Editing a minibinder against an ArsR family regulator

The target is a regulatory ArsR family protein from Halanaerobium, or possibly one domain of it: MKKLLNFLKCIADENRLKILKLLLDSQFCVCQLQELLDKSQSSVSQHLSYFKQLNLLNEDKSGKLIYYSIDRSVYDSFLANLISLKASSLSELELEDLENKINNLDTAAEIRTENKERGCC

We start from this 80-residue minibinder: GKLTPEEKKELKKEFKKVAKTLIKVFDEIDEMSRGRGRPPPPPDDDDDLEARLARLAAAGADSSLGALAVAIVALLDALF

The predicted pose of the binder on its target:
Amino acid sequence: MKKLLNFLKCIADENRLKILKLLLDSQFCVCQLQELLDKSQSSVSQHLSYFKQLNLLNEDKSGKLIYYSIDRSVYDSFLANLISLKASSLSELELEDLENKINNLDTAAEIRTENKERGCC
Amino acid sequence: GKLTPEEKKELKKEFKKVAKTLIKVFDEIDEMSRGRGRPPPPPDDDDDLEARLARLAAAGADSSLGALAVAIVALLDALF
Repeated sequence: MKKLLNFLKCIADENRLKILKLLLDSQFCVCQLQELLDKSQSSVSQHLSYFKQLNLLNEDKSGKLIYYSIDRSVYDSFLANLISLKASSLSELELEDLENKINNLDTAAEIRTENKERGCC
Repeated sequence: GKLTPEEKKELKKEFKKVAKTLIKVFDEIDEMSRGRGRPPPPPDDDDDLEARLARLAAAGADSSLGALAVAIVALLDALF
């Protein structure tokens, strides 16, 4: 549970979430991340330390540089843990007869507006 | 299994922060790729966070973050 909470705290920062996206899509060294984010080396290194503590980083040494990417198996395990919390939460809620409430609310909630801001007036 | 009440409270707080952060990052990415589209709508209160994030995730704004957005939406709905 602590690791999952720390994961959420890590990605609840704009710059770290951008780093996550970049490292999911490709690999980058610190200097490339500095340029892409317009941040100092110390700032980028501090952000990366949060990912390192979560074991989210792969390191690929190429010459004198270290290229970072996201370990997809670790990342996917965090996502699976989030989904497993949903199952636990629903099991807890069934004691409140929520099934009846959901059936009634689902009918009303399914009547949602399908307006697009630009195409539907 | 089960979450303690303290763990639930802390997780709900962090889920809301992540949802708001994802919306900001998705809006920024969308603005960059659209090149000067319309300004993003103003953020609403907590009741609208999951709807906004679900629309962004459904639009496929970013497949690398899309799975995270889907997971957060599913949990906000289940916990609130």

The site is almost entirely helical. The binder's first helix lies along the target's Leu5, Leu8, Ala12 and Leu17, passing the charged Lys9, Glu14 and Lys18. Its third helix runs from the target's Leu24 and Asp25 across to Leu79, Leu82, Leu85 and Lys86. Every structure here is a prediction, and every ranking is computed from those structures, with nothing measured. Each variant is built on, and compared with, the best design so far, which we call the baseline.

We begin with Lys8Glu + Glu10Gln, which ranks about level with the starting design. The binder's Lys8 forms a salt bridge with the target's Glu92, while glutamate there finds no lasting partner. Gln10 still rests on the target's Leu5 but gives up the bridge to Lys9. These charge pairs seem dispensable, perhaps because water competes for them.

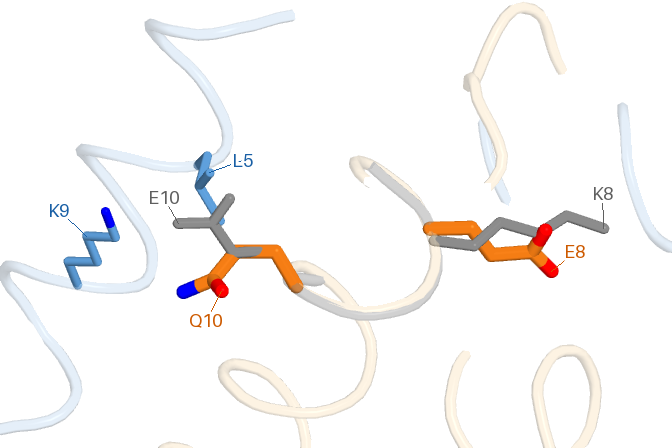
Lys8Glu + Glu10Gln near the target's Leu5 and Lys9, with the old binder laid onto the new pose, old side chains in gray, new ones in orange and target residues in blue. Each close-up shows one of several predicted models, with close polar atoms joined by dashes; the discussion ignores those that don't recur across predictions.

Glu28Gln + Leu68Ile also leaves the ranking where it is. The binder's Glu28 is attracted by the target's Lys18 but sits close to the like charge of Glu14; glutamine trades both for a hydrogen bond to Glu14. Ile68 keeps hold of the target's Ile11 and exchanges Leu79 for Tyr75. Gains and losses may simply cancel.

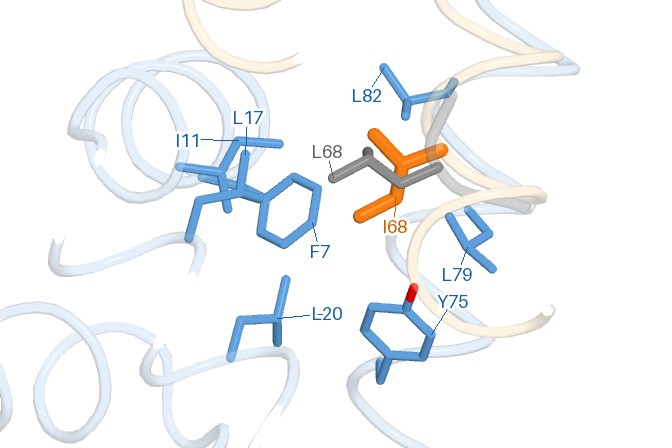
Leu68Ile among the target's Ile11, Tyr75, Leu79 and their neighbors.

With Leu22Phe + Leu75Ile, the ranking again holds steady. Phe22 meets the target's Leu17, just as leucine does, so the ring brings no new partner. Ile75 stays on the target's Leu82 and Lys86 but lets go of Leu85, which the binder's Phe15 now reaches. Much the same greasy surface remains covered.

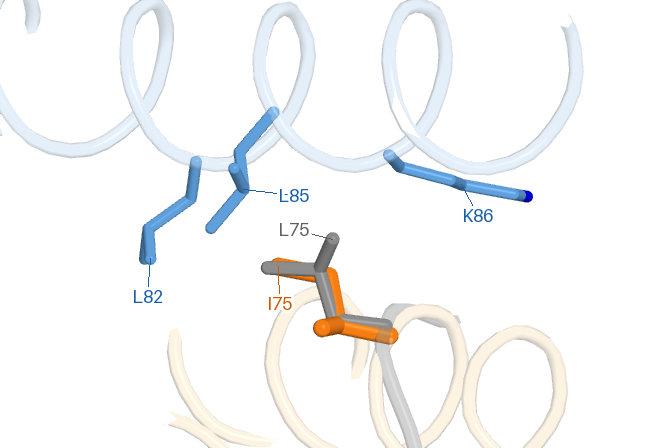
Leu75Ile beside the target's Leu82, Leu85 and Lys86.

Glu28Leu + Ala74Asp makes no real difference in rank. Leucine removes both the attraction and the repulsion at position 28 and only grazes the target's Lys18. Asp74 could in principle pair with the target's Lys86, yet it hardly reaches it. The binder's Lys24 and Val25 also lose packing around the target's Glu14, at no evident net cost.

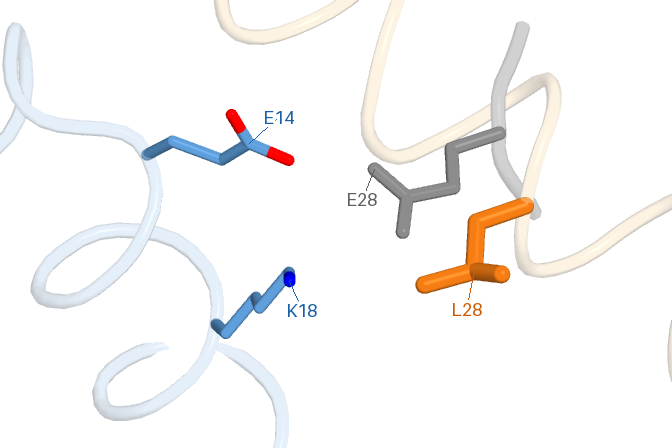
Glu28Leu near the target's Glu14 and Lys18.

Ala71Glu + Leu75Met ranks higher and becomes the baseline. Where Ala71 touches only the target's Leu82, glutamate also lays its carbon chain against Ile83 and forms a salt bridge with Lys86. The flexible Met75 keeps the target's Leu85 and Lys86 while releasing Leu82, and the binder's Phe15 gains Leu85. A fuller fit to this mixed greasy and charged patch is plausible, though we cannot divide the credit.

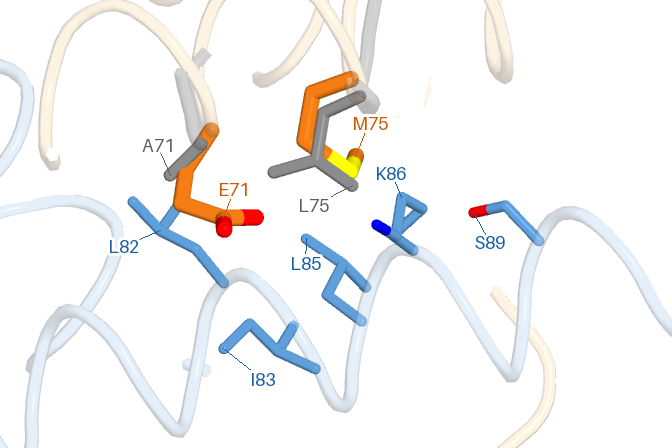
Ala71Glu + Leu75Met against the target's Leu82, Ile83, Leu85 and Lys86.

Next, Leu3Gln + Leu68Phe ranks lower. Gln3 keeps the target's Met1 but loses Leu85. Phe68 adds the target's Phe7 and Leu82 to leucine's partners, Ile11 and Leu79, while the binder's Glu71 comes off Leu82. The ring may be crowding its neighbor, or the polar residue at position 3 may be the cost.

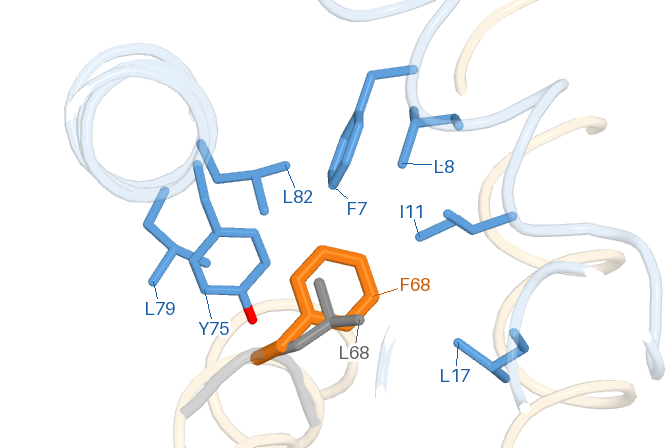
Leu68Phe surrounded by target residues including Phe7, Ile11, Leu79 and Leu82.

Val25Lys + Met75Tyr falls below the baseline too. Lys25 forms a salt bridge with the target's Glu14 but abandons valine's packing on Leu17 and Lys18. Tyr75 keeps the target's Lys86 and loses Leu85. The whole binder shifts, with its Phe15, Val18 and Thr21 each losing a partner as other contacts form. The new bridge apparently cannot pay for the disturbed nonpolar fit.

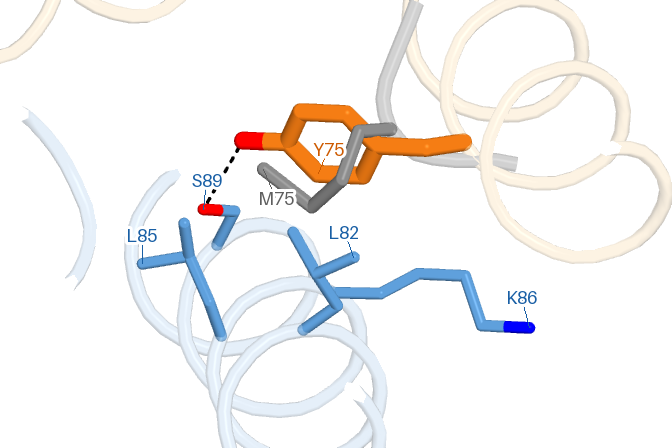
Met75Tyr near the target's Leu82, Leu85, Lys86 and Ser89.

For Thr21Ser + Leu22Ile, the result is a lower rank. The binder's Thr21 nestles against the target's Ala12, Asp13, Glu14 and Leu17. Serine, lacking the methyl group, hydrogen bonds to the backbone of Ala12 and stays on Glu14, but leaves the other two. Ile22 still meets the target's Leu17. Lost packing at position 21 is a reasonable suspect, although isoleucine also suits a helix less well than leucine.

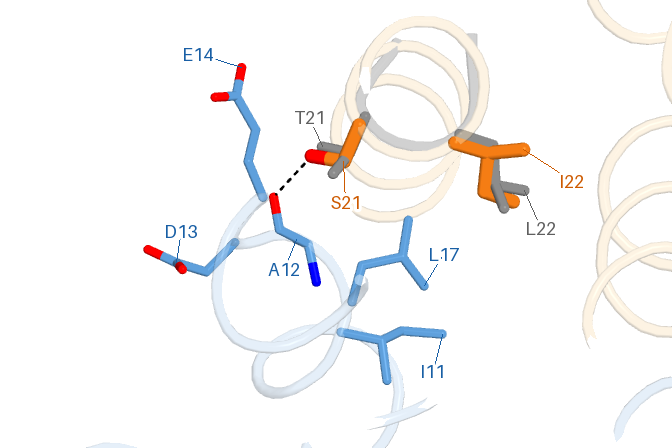
Thr21Ser + Leu22Ile beside the target's Ala12, Asp13, Glu14 and Leu17.

Lys24Gln + Ile29Tyr comes out even with the baseline. Lysine and glutamine at position 24 both merely brush the target's Glu14, and Tyr29 leans on the target's Lys21 as isoleucine does. With the same partners before and after, these positions look tolerant.

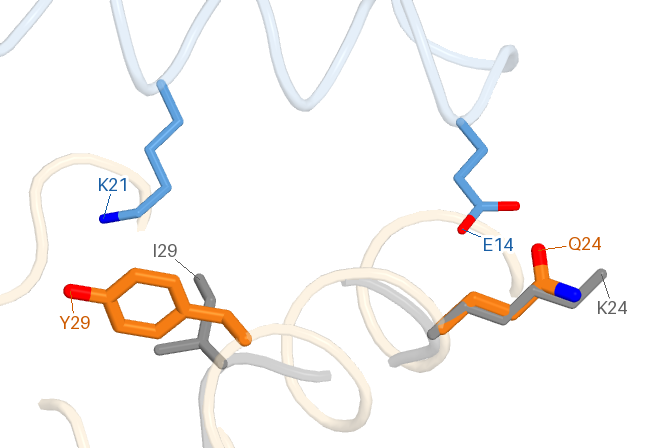
Lys24Gln + Ile29Tyr with the target's Glu14 and Lys21.

Lys17Arg + Ala67Glu ranks much the same as well. Arg17 settles on the target's Ala12, which lysine only skims. Glu67 reaches a salt bridge with the target's Arg72 but also comes near the negative Asp76, and the binder's Leu68 loses the target's Leu79. The bridge may be offset by what comes with it.

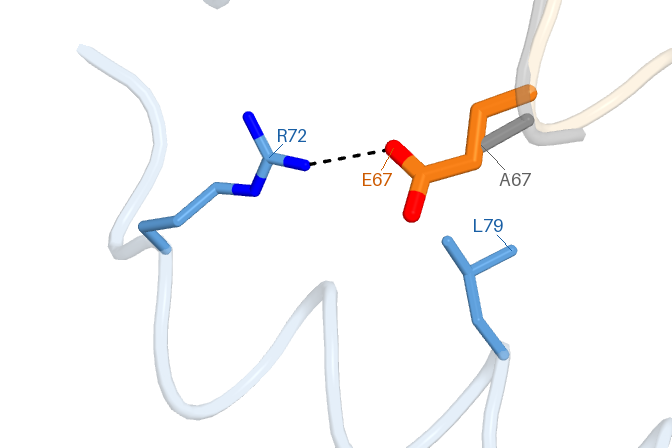
Ala67Glu near the target's Arg72 and Leu79.

Glu14Arg + Lys24Pro ranks far lower. In the baseline, the binder's Glu14 lies on the target's Leu5, Leu8 and Lys9; now the binder cannot be placed reliably, so we have no new contacts to read. Proline lacks the backbone hydrogen a helix needs and probably disrupts the first helix. Arginine could also be repelled by the target's Lys9.

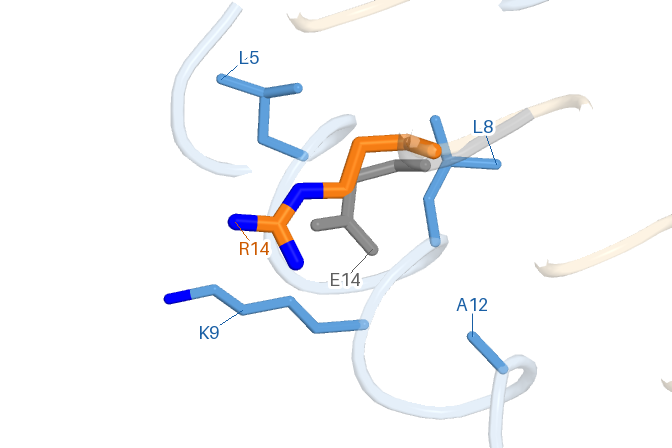
Glu14Arg with the target's Leu5, Leu8, Lys9 and Ala12.

Glu28Gln + Ser64Gln neither rises nor falls appreciably. This time Gln28 hydrogen bonds to both Glu14 and Lys18 of the target. Gln64 stays on the target's Leu24 but moves its hydrogen bond from Asp25 to Arg72, while the binder's Leu65 and Leu68 lose the target's Leu20 and Leu79, respectively. These polar partners appear exchangeable.

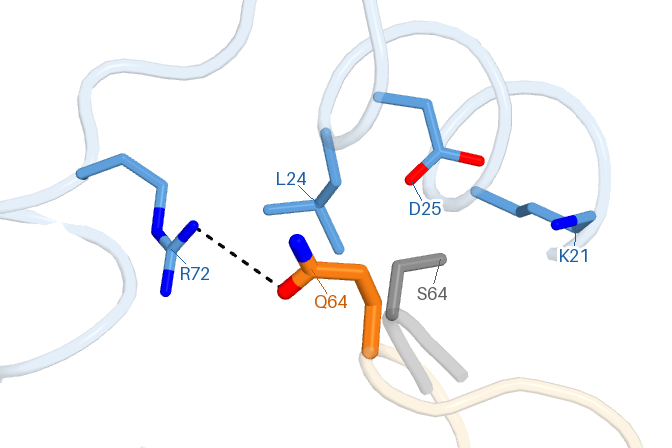
Ser64Gln among the target's Lys21, Leu24, Asp25 and Arg72.

Leu3His + Leu65Asp ranks about the same as the baseline. His3 keeps only the target's Met1. Asp65 gives up leucine's place on the target's Leu17, Leu20 and Lys21 and just grazes Leu93. The binder shifts, its Ser64 leaving the site and its Ala69 and Val70 meeting the target's Lys86. The contacts do not explain why so large a rearrangement costs so little.

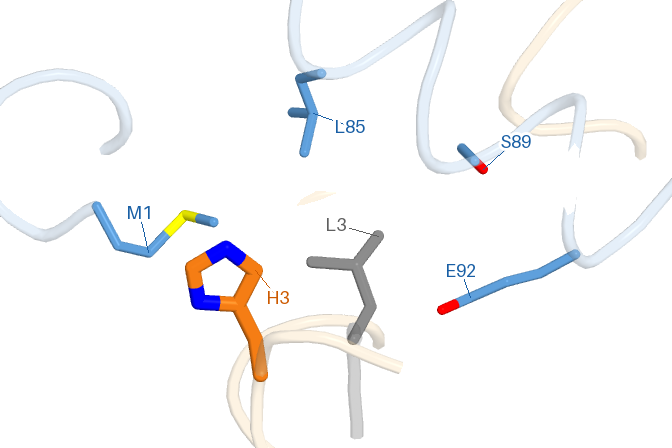
Leu3His near the target's Met1, Leu85, Ser89 and Glu92.

Gly1Ser + Glu14Val ranks higher, and we carry both edits forward. Neither residue at the binder's first position holds a steady contact. Val14 has the same target partners as glutamate, Leu5, Leu8 and Lys9, but offers those leucines a nonpolar surface. Removing a charge from a greasy spot is the likelier explanation, though it is not tested alone. The binder's Leu3, meanwhile, slips off the target's Leu85.

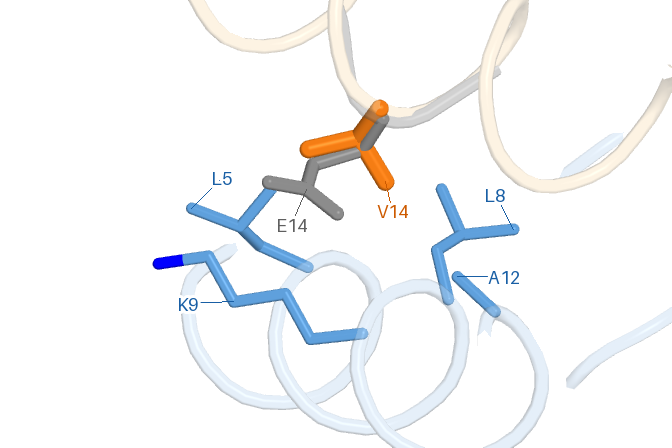
Glu14Val against the target's Leu5, Leu8, Lys9 and Ala12.

Ile23Val + Asp48Glu leaves the rank essentially unchanged. Position 23 is in the binder's first helix and position 48 in a loop, and neither engages the target before or after. Both edits preserve the side chain's character, so there is little to alter the interface.

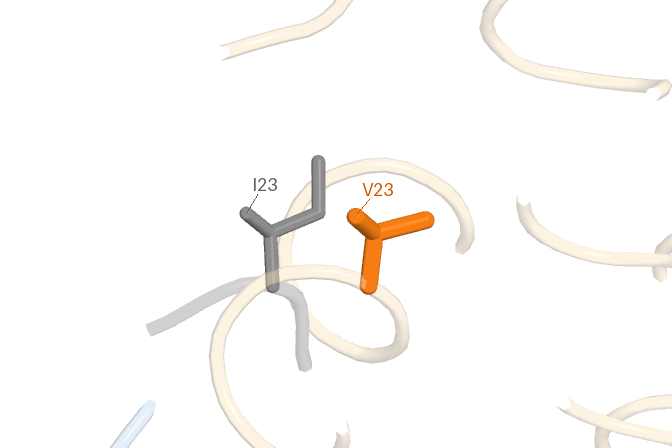
Ile23Val, with no target residue close enough to be drawn.

Leu22Met + Ala61Val moves higher and takes over as the baseline. Met22 lies on the target's Leu17, like every residue tried there, and position 61, in a loop, has no steady target contact either way. The binder's Val25 regains the target's Glu14. Methionine's flexibility may let the helix settle better, but the contacts say little about the gain.

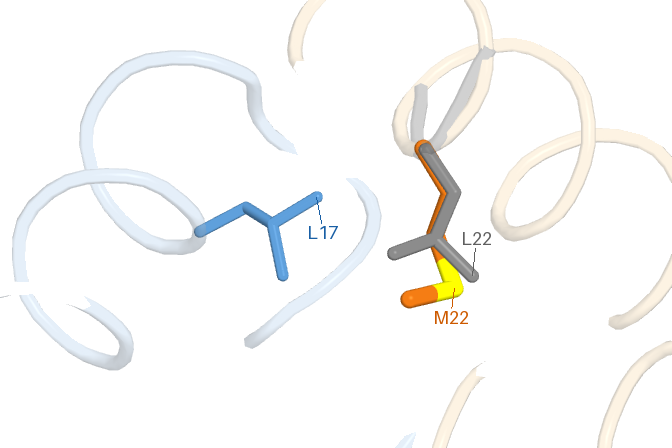
Leu22Met beside the target's Leu17.

Leu11Phe + Val18Ile ranks lower. Leu11 touches the target's Leu85, and phenylalanine adds Met1, Leu4, Leu5 and Leu8. Ile18 keeps valine's target partners, Leu8, Ile11 and Ala12. Farther along, the binder's Val25 loses the target's Glu14. The added bulk may push the helix out of its best fit, a reminder that touching more residues need not help.

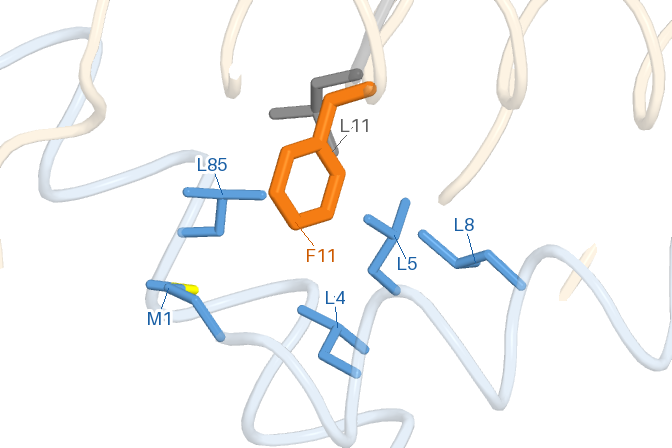
Leu11Phe among the target's Met1, Leu4, Leu5, Leu8 and Leu85.

Asp62Ala + Ile72Val ties, roughly, with the baseline. The binder's Asp62, in a loop, bridges to the target's Lys21 while sitting near the negative Asp25. Alanine drops both interactions and still rests on Lys21, plausibly an even trade. Val72 loses only isoleucine's faint touch on the target's Leu8 and Leu82.

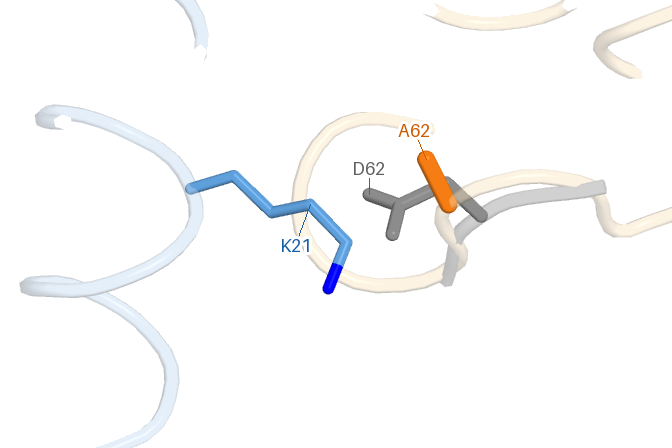
Asp62Ala next to the target's Lys21.

Ser64Thr + Glu71Ala shows no clear change in rank. Thr64 keeps serine's hold on the target's Leu24 and Asp25, hydrogen bond included, and adds packing on Lys21 and Asp25. Ala71 retains the target's Leu82 but loses Ile83 and the bridge to Lys86. Either threonine compensates, or that bridge matters less than its earlier appearance suggests.

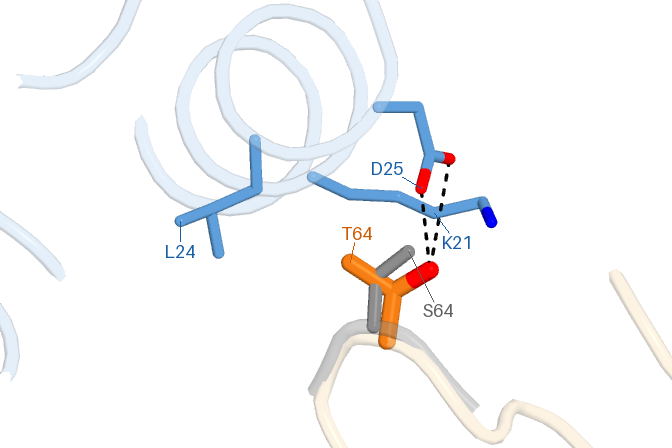
Ser64Thr with the target's Lys21, Leu24 and Asp25.

The best design overall therefore carries Gly1Ser + Glu14Val + Leu22Met + Ala61Val + Ala71Glu + Leu75Met. It ranks far higher than the start, and its interface is predicted with confidence. Here is its sequence: SKLTPEEKKELKKVFKKVAKTMIKVFDEIDEMSRGRGRPPPPPDDDDDLEARLARLAAAGVDSSLGALAVEIVAMLDALF

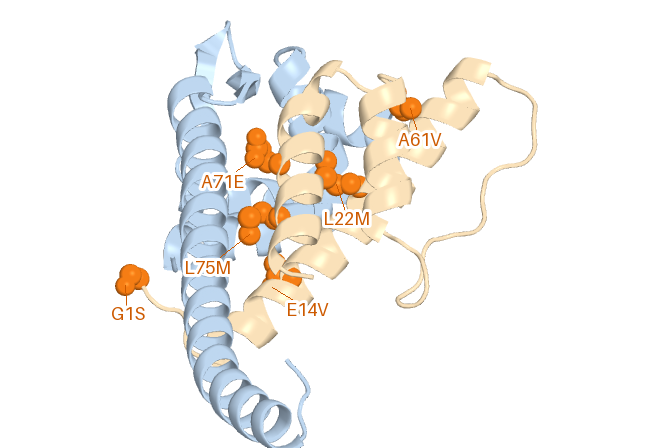
The final complex, with the target in pale blue, the binder in pale orange and the side chains that differ from the start as orange spheres.

So what does this target want? The predictions favor two helices that cover its nonpolar surface with well-fitted side chains. On the binder's first helix, that means Leu11 and Phe15 toward the target's Leu85, and small nonpolar residues at 14 and 18 over its Leu5, Leu8 and Ala12. Thr21, a flexible Met22 and Val25 then gather around the target's Leu17.

On the third helix, the favored design places Leu68 on the target's Ile11 and Leu79, with Glu71 and Met75 spanning its Leu82 to Lys86 patch. Position 64 accepts various hydrogen-bonding residues. Leu65 covers the target's Leu17 and Leu20, although a shifted pose does about as well without it. Salt bridges around the edge seem to matter little, especially where the target sets opposite charges side by side.

Because the edits come in pairs, the warnings are inferences too. The predictions disfavor variants with proline inside the first helix, arginine at 14, serine at 21, lysine at 25, extra bulk at 18, or aromatic rings at 11, 68 and 75. For predicted binding, a snug nonpolar fit appears to count for more than extra bulk or extra charge.